Interviewer: The target is the acyl carrier protein from Desulfuromonadales: MTTHSFAKDIDETTENHQRITKRFVQILNEQWGIDKEKVSGESYFLRDFGADSLDVIELVMALEEDFDIEIYDAEWEKITTVNSVIELIIDKEDRRYYRLY

The starting nanobody, numbered sequentially along its chain, is: EVQLVESGGGLVRAGGSLRLSCAASLRTLSGSDYAVGWFRQDPGKEREFVAAIDWSGGRTSYPDSVKGRFTISKDNARNAVYLQMNNLKPEDTAVYYCAVLVFSLGGLDLPFYWGQGTQVTVSS

The predicted pose of the binder on its target:
Amino acid sequence: MTTHSFAKDIDETTENHQRITKRFVQILNEQWGIDKEKVSGESYFLRDFGADSLDVIELVMALEEDFDIEIYDAEWEKITTVNSVIELIIDKEDRRYYRLY
Amino acid sequence: EVQLVESGGGLVRAGGSLRLSCAASLRTLSGSDYAVGWFRQDPGKEREFVAAIDWSGGRTSYPDSVKGRFTISKDNARNAVYLQMNNLKPEDTAVYYCAVLVFSLGGLDLPFYWGQGTQVTVSS
Repeated sequence: MTTHSFAKDIDETTENHQRITKRFVQILNEQWGIDKEKVSGESYFLRDFGADSLDVIELVMALEEDFDIEIYDAEWEKITTVNSVIELIIDKEDRRYYRLY
Repeated sequence: EVQLVESGGGLVRAGGSLRLSCAASLRTLSGSDYAVGWFRQDPGKEREFVAAIDWSGGRTSYPDSVKGRFTISKDNARNAVYLQMNNLKPEDTAVYYCAVLVFSLGGLDLPFYWGQGTQVTVSS
């Protein structure tokens, strides 16, 4: 009974990470033309993709719409690398599920 | 170090226009890549992006909710940024904040500066 629930939770966490990563890389490809094969978790948006400040602002707006999340101004400092954004999205989705009372 | 002073808010009827101004003390940012923009906030909600202008290149960005109605511009000599708001609607009612977003090798990070805000109220 609970064993299946626990195993599902672990699998869902892994599947969520993979889903978020795949979708985020797709957004980078759609928005900035970045080849998926050139994206690593350690890629910096400024240095490695040539993004400027407006590109990052527009990325935040696209993430909010696509993932149905709100990225607060205090969290904008986390928009630095591919990994930092993936972790931010994971955190935002986890908190969304728990906001419903 | 960075100081922002908003002005130009007020009460206006739907369909009307207002021009917001942001006077900025930006000397410490000379040589940096930064954007200046406007955000707005309804009571009980998080701030919403309204407009931004890249200081060096002058490129602008707007969300769909204001595109075609709002125009951001800058005056390099005065270190000032303006938001022309046309065809105002009651849903544009909010406190409007000027902000500087400093861009560095680590992305958008500190210092991230905000002004004190100026109230815009659009009556039907």

Designer: All structures and binding changes here are computed predictions, not observations.

Interviewer: The first round changes the binder's S to D at position 61, in CDR2. The serine touches the target's E58 and hydrogen-bonds to it. Say whether that substitution raises predicted binding.

Designer: It doesn't; it lowers it. No reliable pose emerges, but a carboxylate beside the target's acidic E58 would probably be repelled. The starting design remains the parent sequence, the one each round builds on until something beats it.

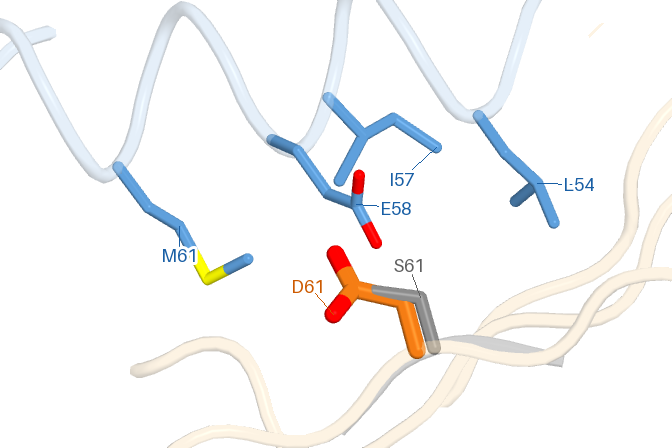
S to D at position 61, laid onto the parent's pose, with the old side chain gray, the new one orange and target L54, I57, E58 and M61 blue. The close-ups each come from a single predicted structure, whose polar contacts are dashed; some don't hold up in repeat predictions, and the text doesn't count them.

Interviewer: Next, in CDR3, come F to I at position 103 and L to Q at position 110. F103 lies against target L46, A51, D52, S53 and V56, while L110 grazes target E77. Is this variant a weaker or stronger partner?

Designer: Apparently neither, as modelled, so neither substitution is kept. I103 retains target L46, S53 and V56, and Q110 has no lasting contact. New hydrogen bonds from the binder's D33 and I103 backbone to target S53 may offset the lost ring.

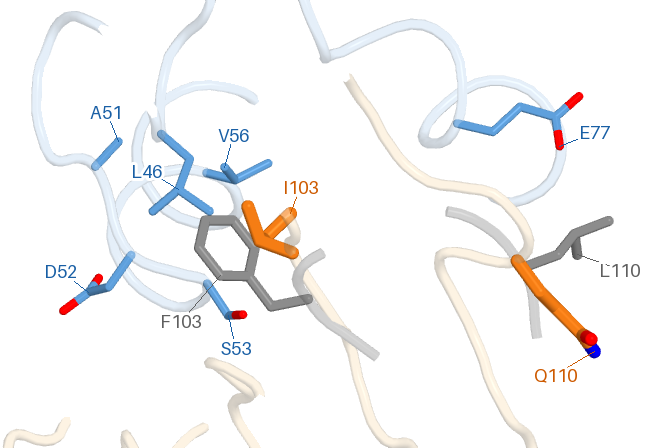
F to I at position 103 and L to Q at position 110, with target L46, S53, V56 and E77.

Interviewer: Suppose someone swapped L to R at position 105, where CDR3 rests on target L46. Would that be an upgrade?

Designer: No, a predicted downgrade, and it is dropped. The pose is uncertain, though losing a hydrophobic contact may matter in this parent sequence.

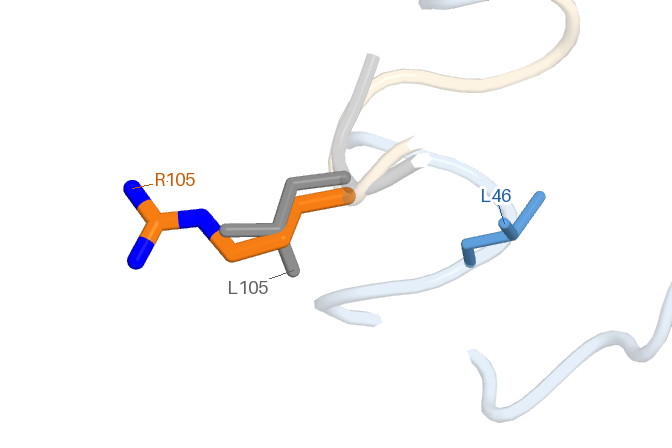
L to R at position 105, beside target L46.

Interviewer: The binder's R59, in CDR2, forms salt bridges with target D52 and D55 and leans on L54. Characterise the outcome of R to G at position 59.

Designer: Severely impaired binding is predicted, with no dependable pose. Glycine has no side chain, so it presumably gives up both the charge pairing and the packing.

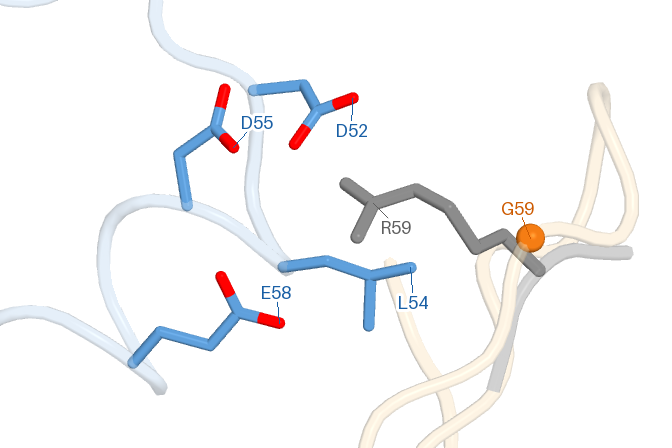
R to G at position 59, with target D52, L54, D55 and E58.

Interviewer: Also in CDR2, an alanine just brushes target L54 and I57. Say whether changing it, A to Y at position 52, raises binding.

Designer: It doesn't; predicted binding falls sharply, so alanine stays. The variant can't be placed with confidence. My inference is that the space suits a methyl group but cannot take an aromatic ring.

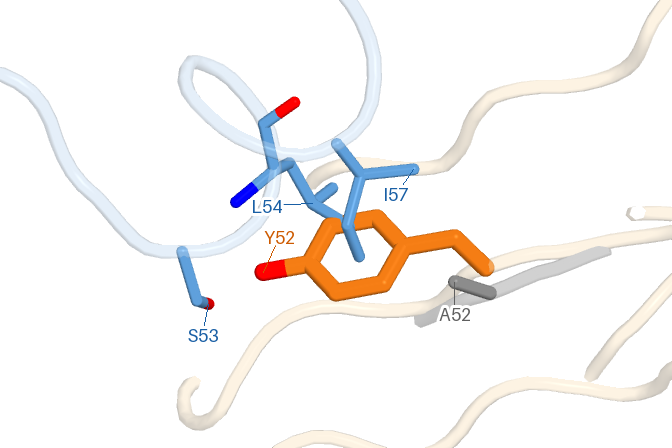
A to Y at position 52, laid onto the parent's pose, with target S53, L54 and I57.

Interviewer: Take R to L at position 59, replacing the arginine that pairs with target D52 and D55. Is that variant a weaker or stronger partner?

Designer: Much weaker, the prediction suggests, and its pose is unresolved. Leucine could in principle pack against target L54, but it offers the aspartates no positive charge.

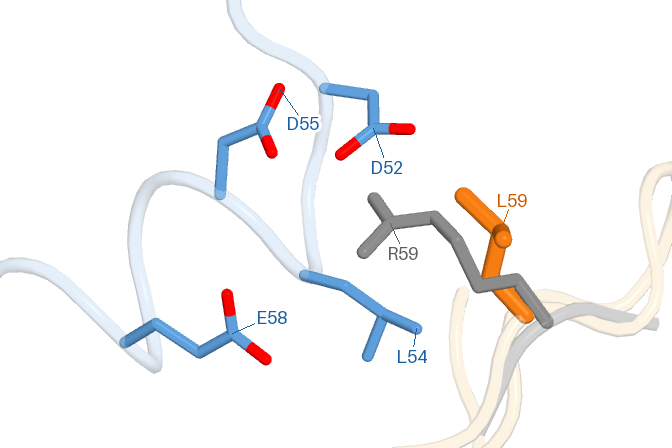
R to L at position 59, laid onto the parent's pose, with target D52, L54 and D55.

Interviewer: Suppose the same salt-bridging residue went from R to Y at position 59. Would that be an upgrade?

Designer: No, a large computed downgrade, again without a trustworthy pose. Tyrosine has bulk and can donate a hydrogen bond, but a neutral hydroxyl is probably a poor substitute for arginine between acidic side chains.

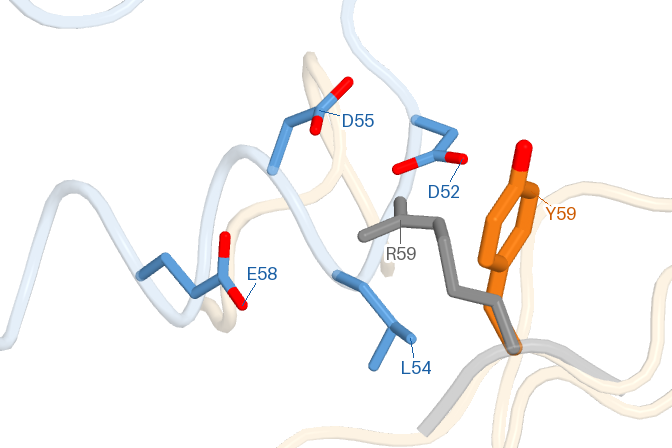
R to Y at position 59, laid onto the parent's pose, with target D52, L54 and D55.

Interviewer: Characterise R to H at position 59 together with L to S at position 105. The arginine meets target D52, L54 and D55, and the leucine target L46.

Designer: Impaired binding is expected, and the pair is set aside. Histidine is short and mostly neutral, and serine has little hydrophobic surface. With no clear pose, this round alone can't divide the blame.

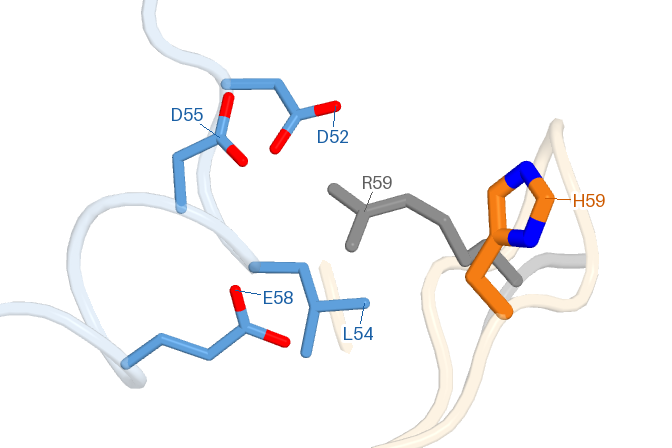
R to H at position 59, with target D52, L54, D55 and E58.

Interviewer: Then say whether R to H at position 59 alone, facing those same aspartates, raises binding.

Designer: It doesn't; it greatly lowers modelled binding and leaves the pose in doubt. Histidine probably lacks the reach and charge for the salt bridges. The pair fared less badly, hinting that the binder's S105 softened the loss, though no contacts explain how.

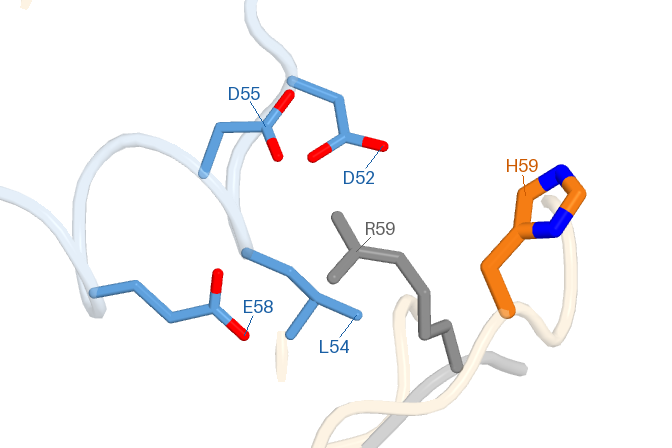
R to H at position 59, near target D52, L54 and D55.

Interviewer: Now combine R to L at position 59 with L to W at position 105, altering the contacts with the target's aspartates and its L46. Weaker or stronger?

Designer: Far weaker, it appears from the prediction, with no convincing pose. Leucine at 59 was already damaging alone, and tryptophan does not rescue it. The parent sequence is still the starting one.

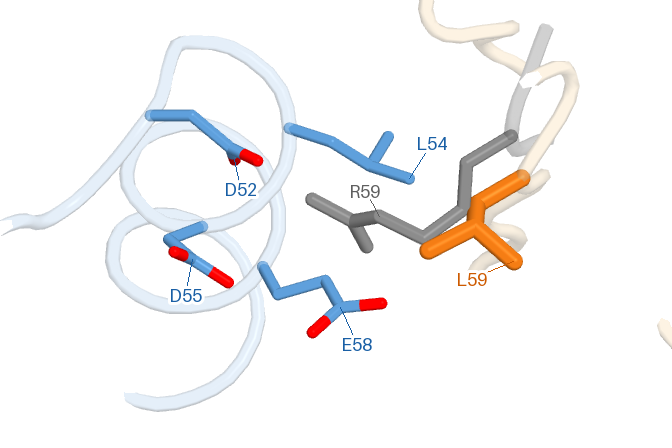
R to L at position 59, with target D52, L54, D55 and E58.

Interviewer: Suppose someone swapped F to M at position 112, where CDR3 sits against target W76. An upgrade?

Designer: No, more of a wash in predicted binding, and it isn't kept. Methionine only skims target D73 and W76, which suggests that the aromatic ring at this binder position is dispensable.

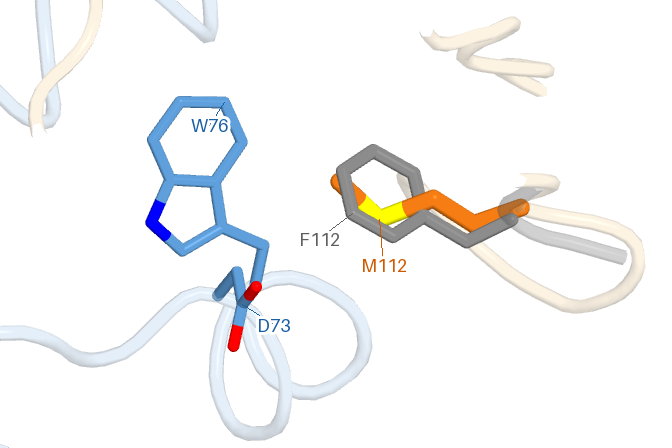
F to M at position 112, with target D73 and W76.

Interviewer: Characterise S to A at position 61, which removes the binder hydroxyl that hydrogen-bonds to target E58.

Designer: Improved binding is predicted, and this becomes the parent sequence. A61 settles against target L54. Elsewhere, binder L105 gains contact with target R47, and binder D33 comes near the like-charged target D52. A small nonpolar contact may be worth more here than a hydrogen bond that competes with water.

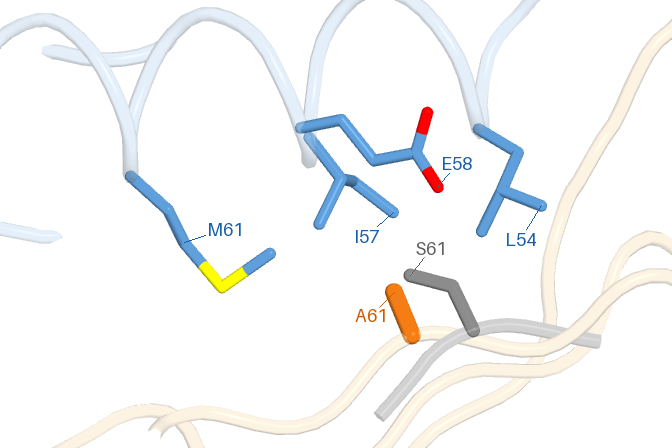
S to A at position 61, with target L54, I57, E58 and M61.

Interviewer: The next round makes P to Y at position 111, in CDR3. The proline has no consistent contact with the target. Say whether that raises binding.

Designer: It does, by a large predicted margin, so Y111 joins A61 in the parent sequence. The tyrosine lies against target E77, and other contacts shift. Binder D33 gains a backbone hydrogen bond to target S53, binder L108 trades target W76 for Y44, and binder L105 leaves target R47. The benefit could come from the new packing or from freeing the loop of proline's constraint.

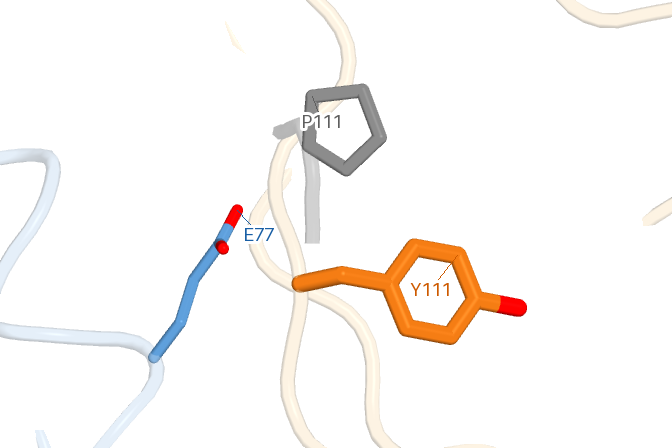
P to Y at position 111, with the old binder laid onto the new pose beside target E77.

Interviewer: In CDR3, L101 touches target I57 and W76, and its backbone hydrogen-bonds to target S53. Does L to A at position 101 make a weaker or stronger partner?

Designer: A much weaker one, as computed. Alanine keeps the hydrogen bond and target I57 but no longer reaches W76, which binder F49 also loses. Leucine probably fills a hydrophobic space that alanine leaves partly empty.

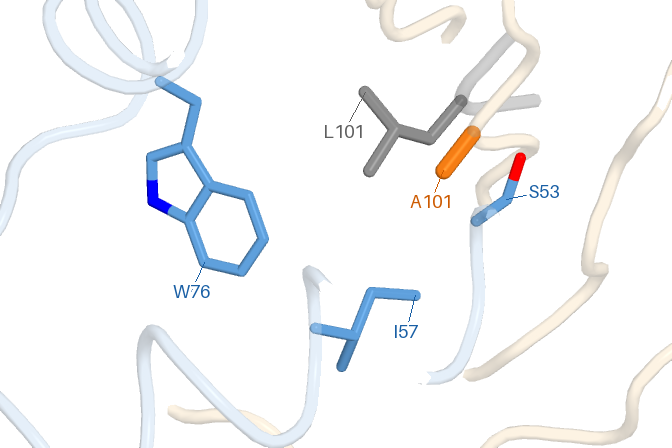
L to A at position 101, with target S53, I57 and W76.

Interviewer: Suppose its CDR3 neighbour went from V to G at position 102. The valine makes only glancing contact with target S53. Would that be an upgrade?

Designer: No, a modelled downgrade, so valine stays. Glycine still grazes target S53, but binder D33 loses a hydrogen bond to that serine, and binder F103 stops packing against it. Y111 also leaves target E77. Glycine's flexibility may unsettle the loop that positions these contacts.

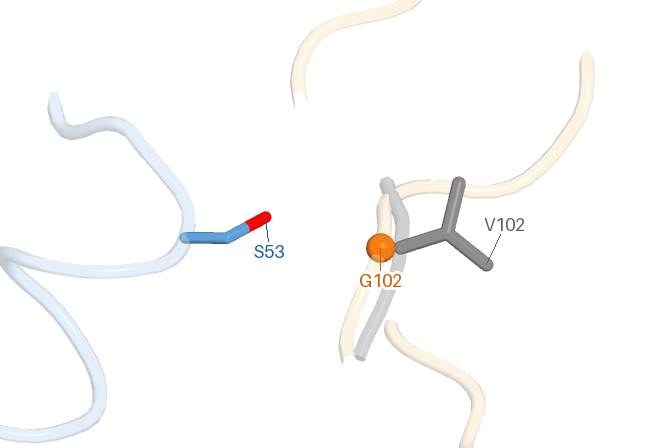
V to G at position 102, beside target S53.

Interviewer: Characterise L to N at position 101, back at the leucine that meets target S53, I57 and W76.

Designer: Heavily impaired binding, by prediction. Asparagine still touches those residues and even adds a hydrogen bond to the S53 backbone. However, binder F49 loses target W76, and binder Y111 and F112 lose contacts with target E77. A polar amide probably suits this hydrophobic site poorly, even at about leucine's size.

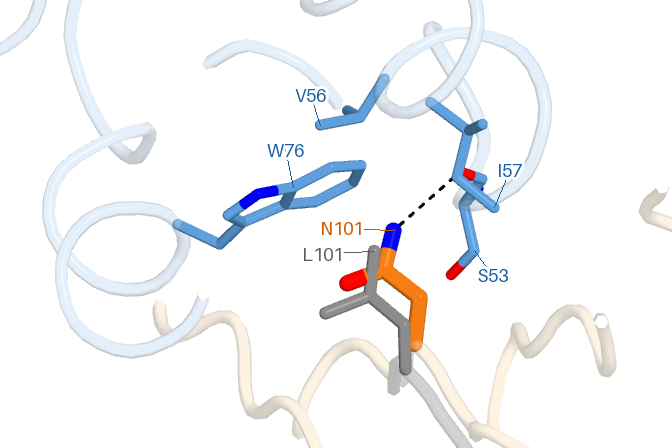
L to N at position 101, with target S53, V56, I57 and W76.

Interviewer: Say whether L to T at position 101, at that same site against target I57 and W76, raises binding.

Designer: It doesn't; expected binding drops steeply, and leucine stays. Threonine holds on to target S53 but reaches neither I57 nor W76. Every replacement so far keeps the backbone hydrogen bond, so leucine's nonpolar bulk seems to be what they lack.

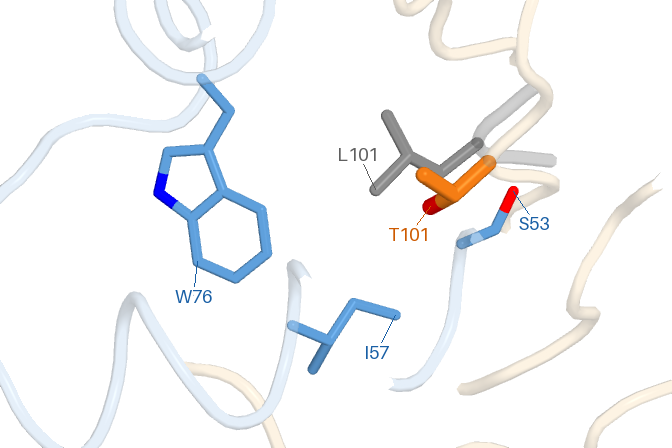
L to T at position 101, with target S53, I57 and W76.

Interviewer: In the current parent sequence, CDR3's L110 nestles against target V56 and I79. Is the variant with L to H at position 110 a weaker or stronger partner?

Designer: Weaker, the modelling suggests, so it is dropped. Histidine touches target W76, E77 and I79 and hydrogen-bonds to the W76 backbone, but gives up V56. Binder Y111 and F112 lose contacts with target E77, and binder D54 loses target L54. The new bond apparently doesn't repay that disruption.

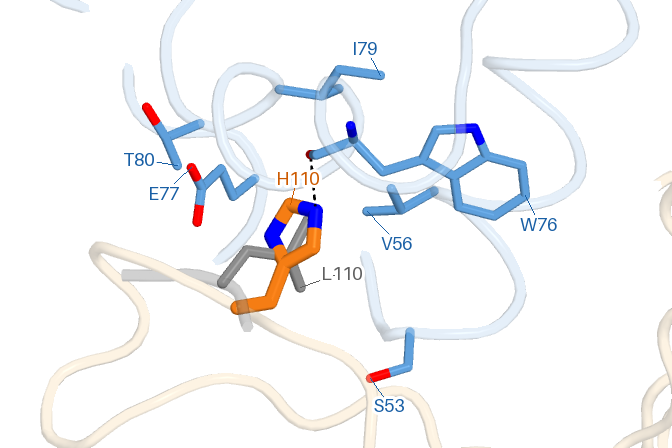
L to H at position 110, with target V56, W76, E77 and I79.

Interviewer: Suppose CDR3 took both L to R at position 105 and F to L at position 112. L105 now has no stable target contact. F112 touches target D73 and W76, with a backbone hydrogen bond to E77. An upgrade?

Designer: Yes, a predicted upgrade, and both are kept. R105 finds no steady partner, and L112 preserves the phenylalanine's contacts. Binder L101 gains packing with target S53 and V56, while binder L108 loses target R47 and Y111 loses target E77. Neither substitution can be credited alone. Arginine at 105 hurt earlier, but may be tolerated now because the leucine there no longer engages target L46.

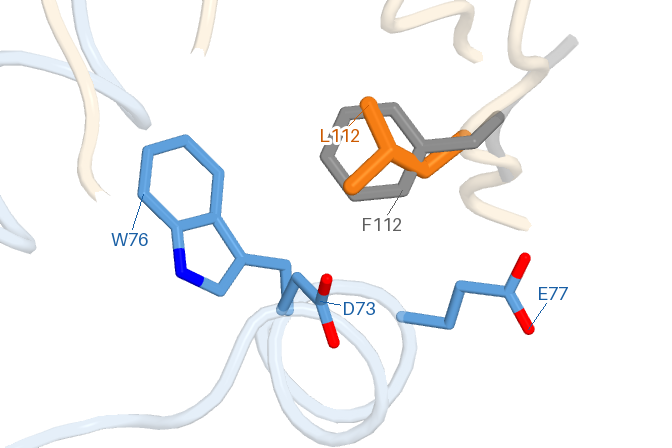
F to L at position 112, with target D73, W76 and E77.

Interviewer: Which design comes out best overall?

Designer: That one, carrying A61, R105, Y111 and L112. It is predicted to bind far better than the start, with a confidently modelled interface: EVQLVESGGGLVRAGGSLRLSCAASLRTLSGSDYAVGWFRQDPGKEREFVAAIDWSGGRTAYPDSVKGRFTISKDNARNAVYLQMNNLKPEDTAVYYCAVLVFSRGGLDLYLYWGQGTQVTVSS

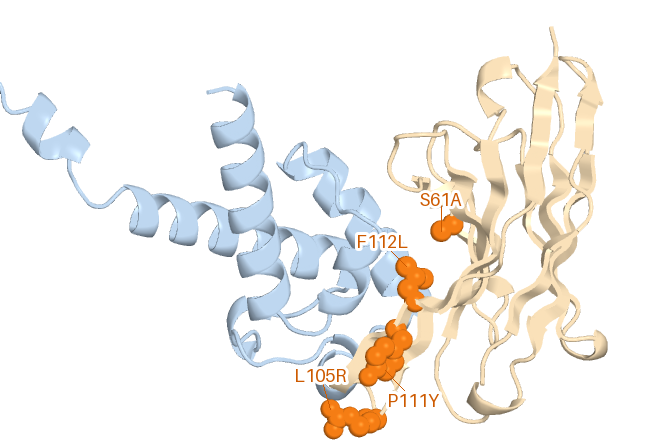
The whole final complex, with the target pale blue, the binder pale orange and side chains that differ from the start as orange spheres.

Interviewer: So what does this target want from a binder?

Designer: The predictions favor arginine at binder position 59, pairing with target D52 and D55, and leucine at 101, against target V56, I57 and W76. Around them, binder D33 hydrogen-bonds to target S53, and binder F103 covers target L46 and V56. In the framework, which no round varies, F39 and F49 meet target W76, and R47 pairs with target D73.

They also favor alanine at binder positions 52 and 61, valine at 102, and leucine over histidine at 110. Tyrosine beats proline at 111, perhaps through loop shape, since its direct contact doesn't persist. Position 112 appears to accept several hydrophobic side chains, and the choice at 105 depends on context.

They argue against removing the positive charge at 59, shrinking 101 or making it polar, crowding 52, putting glycine at 102, or placing an acid at 61 beside the target's E58.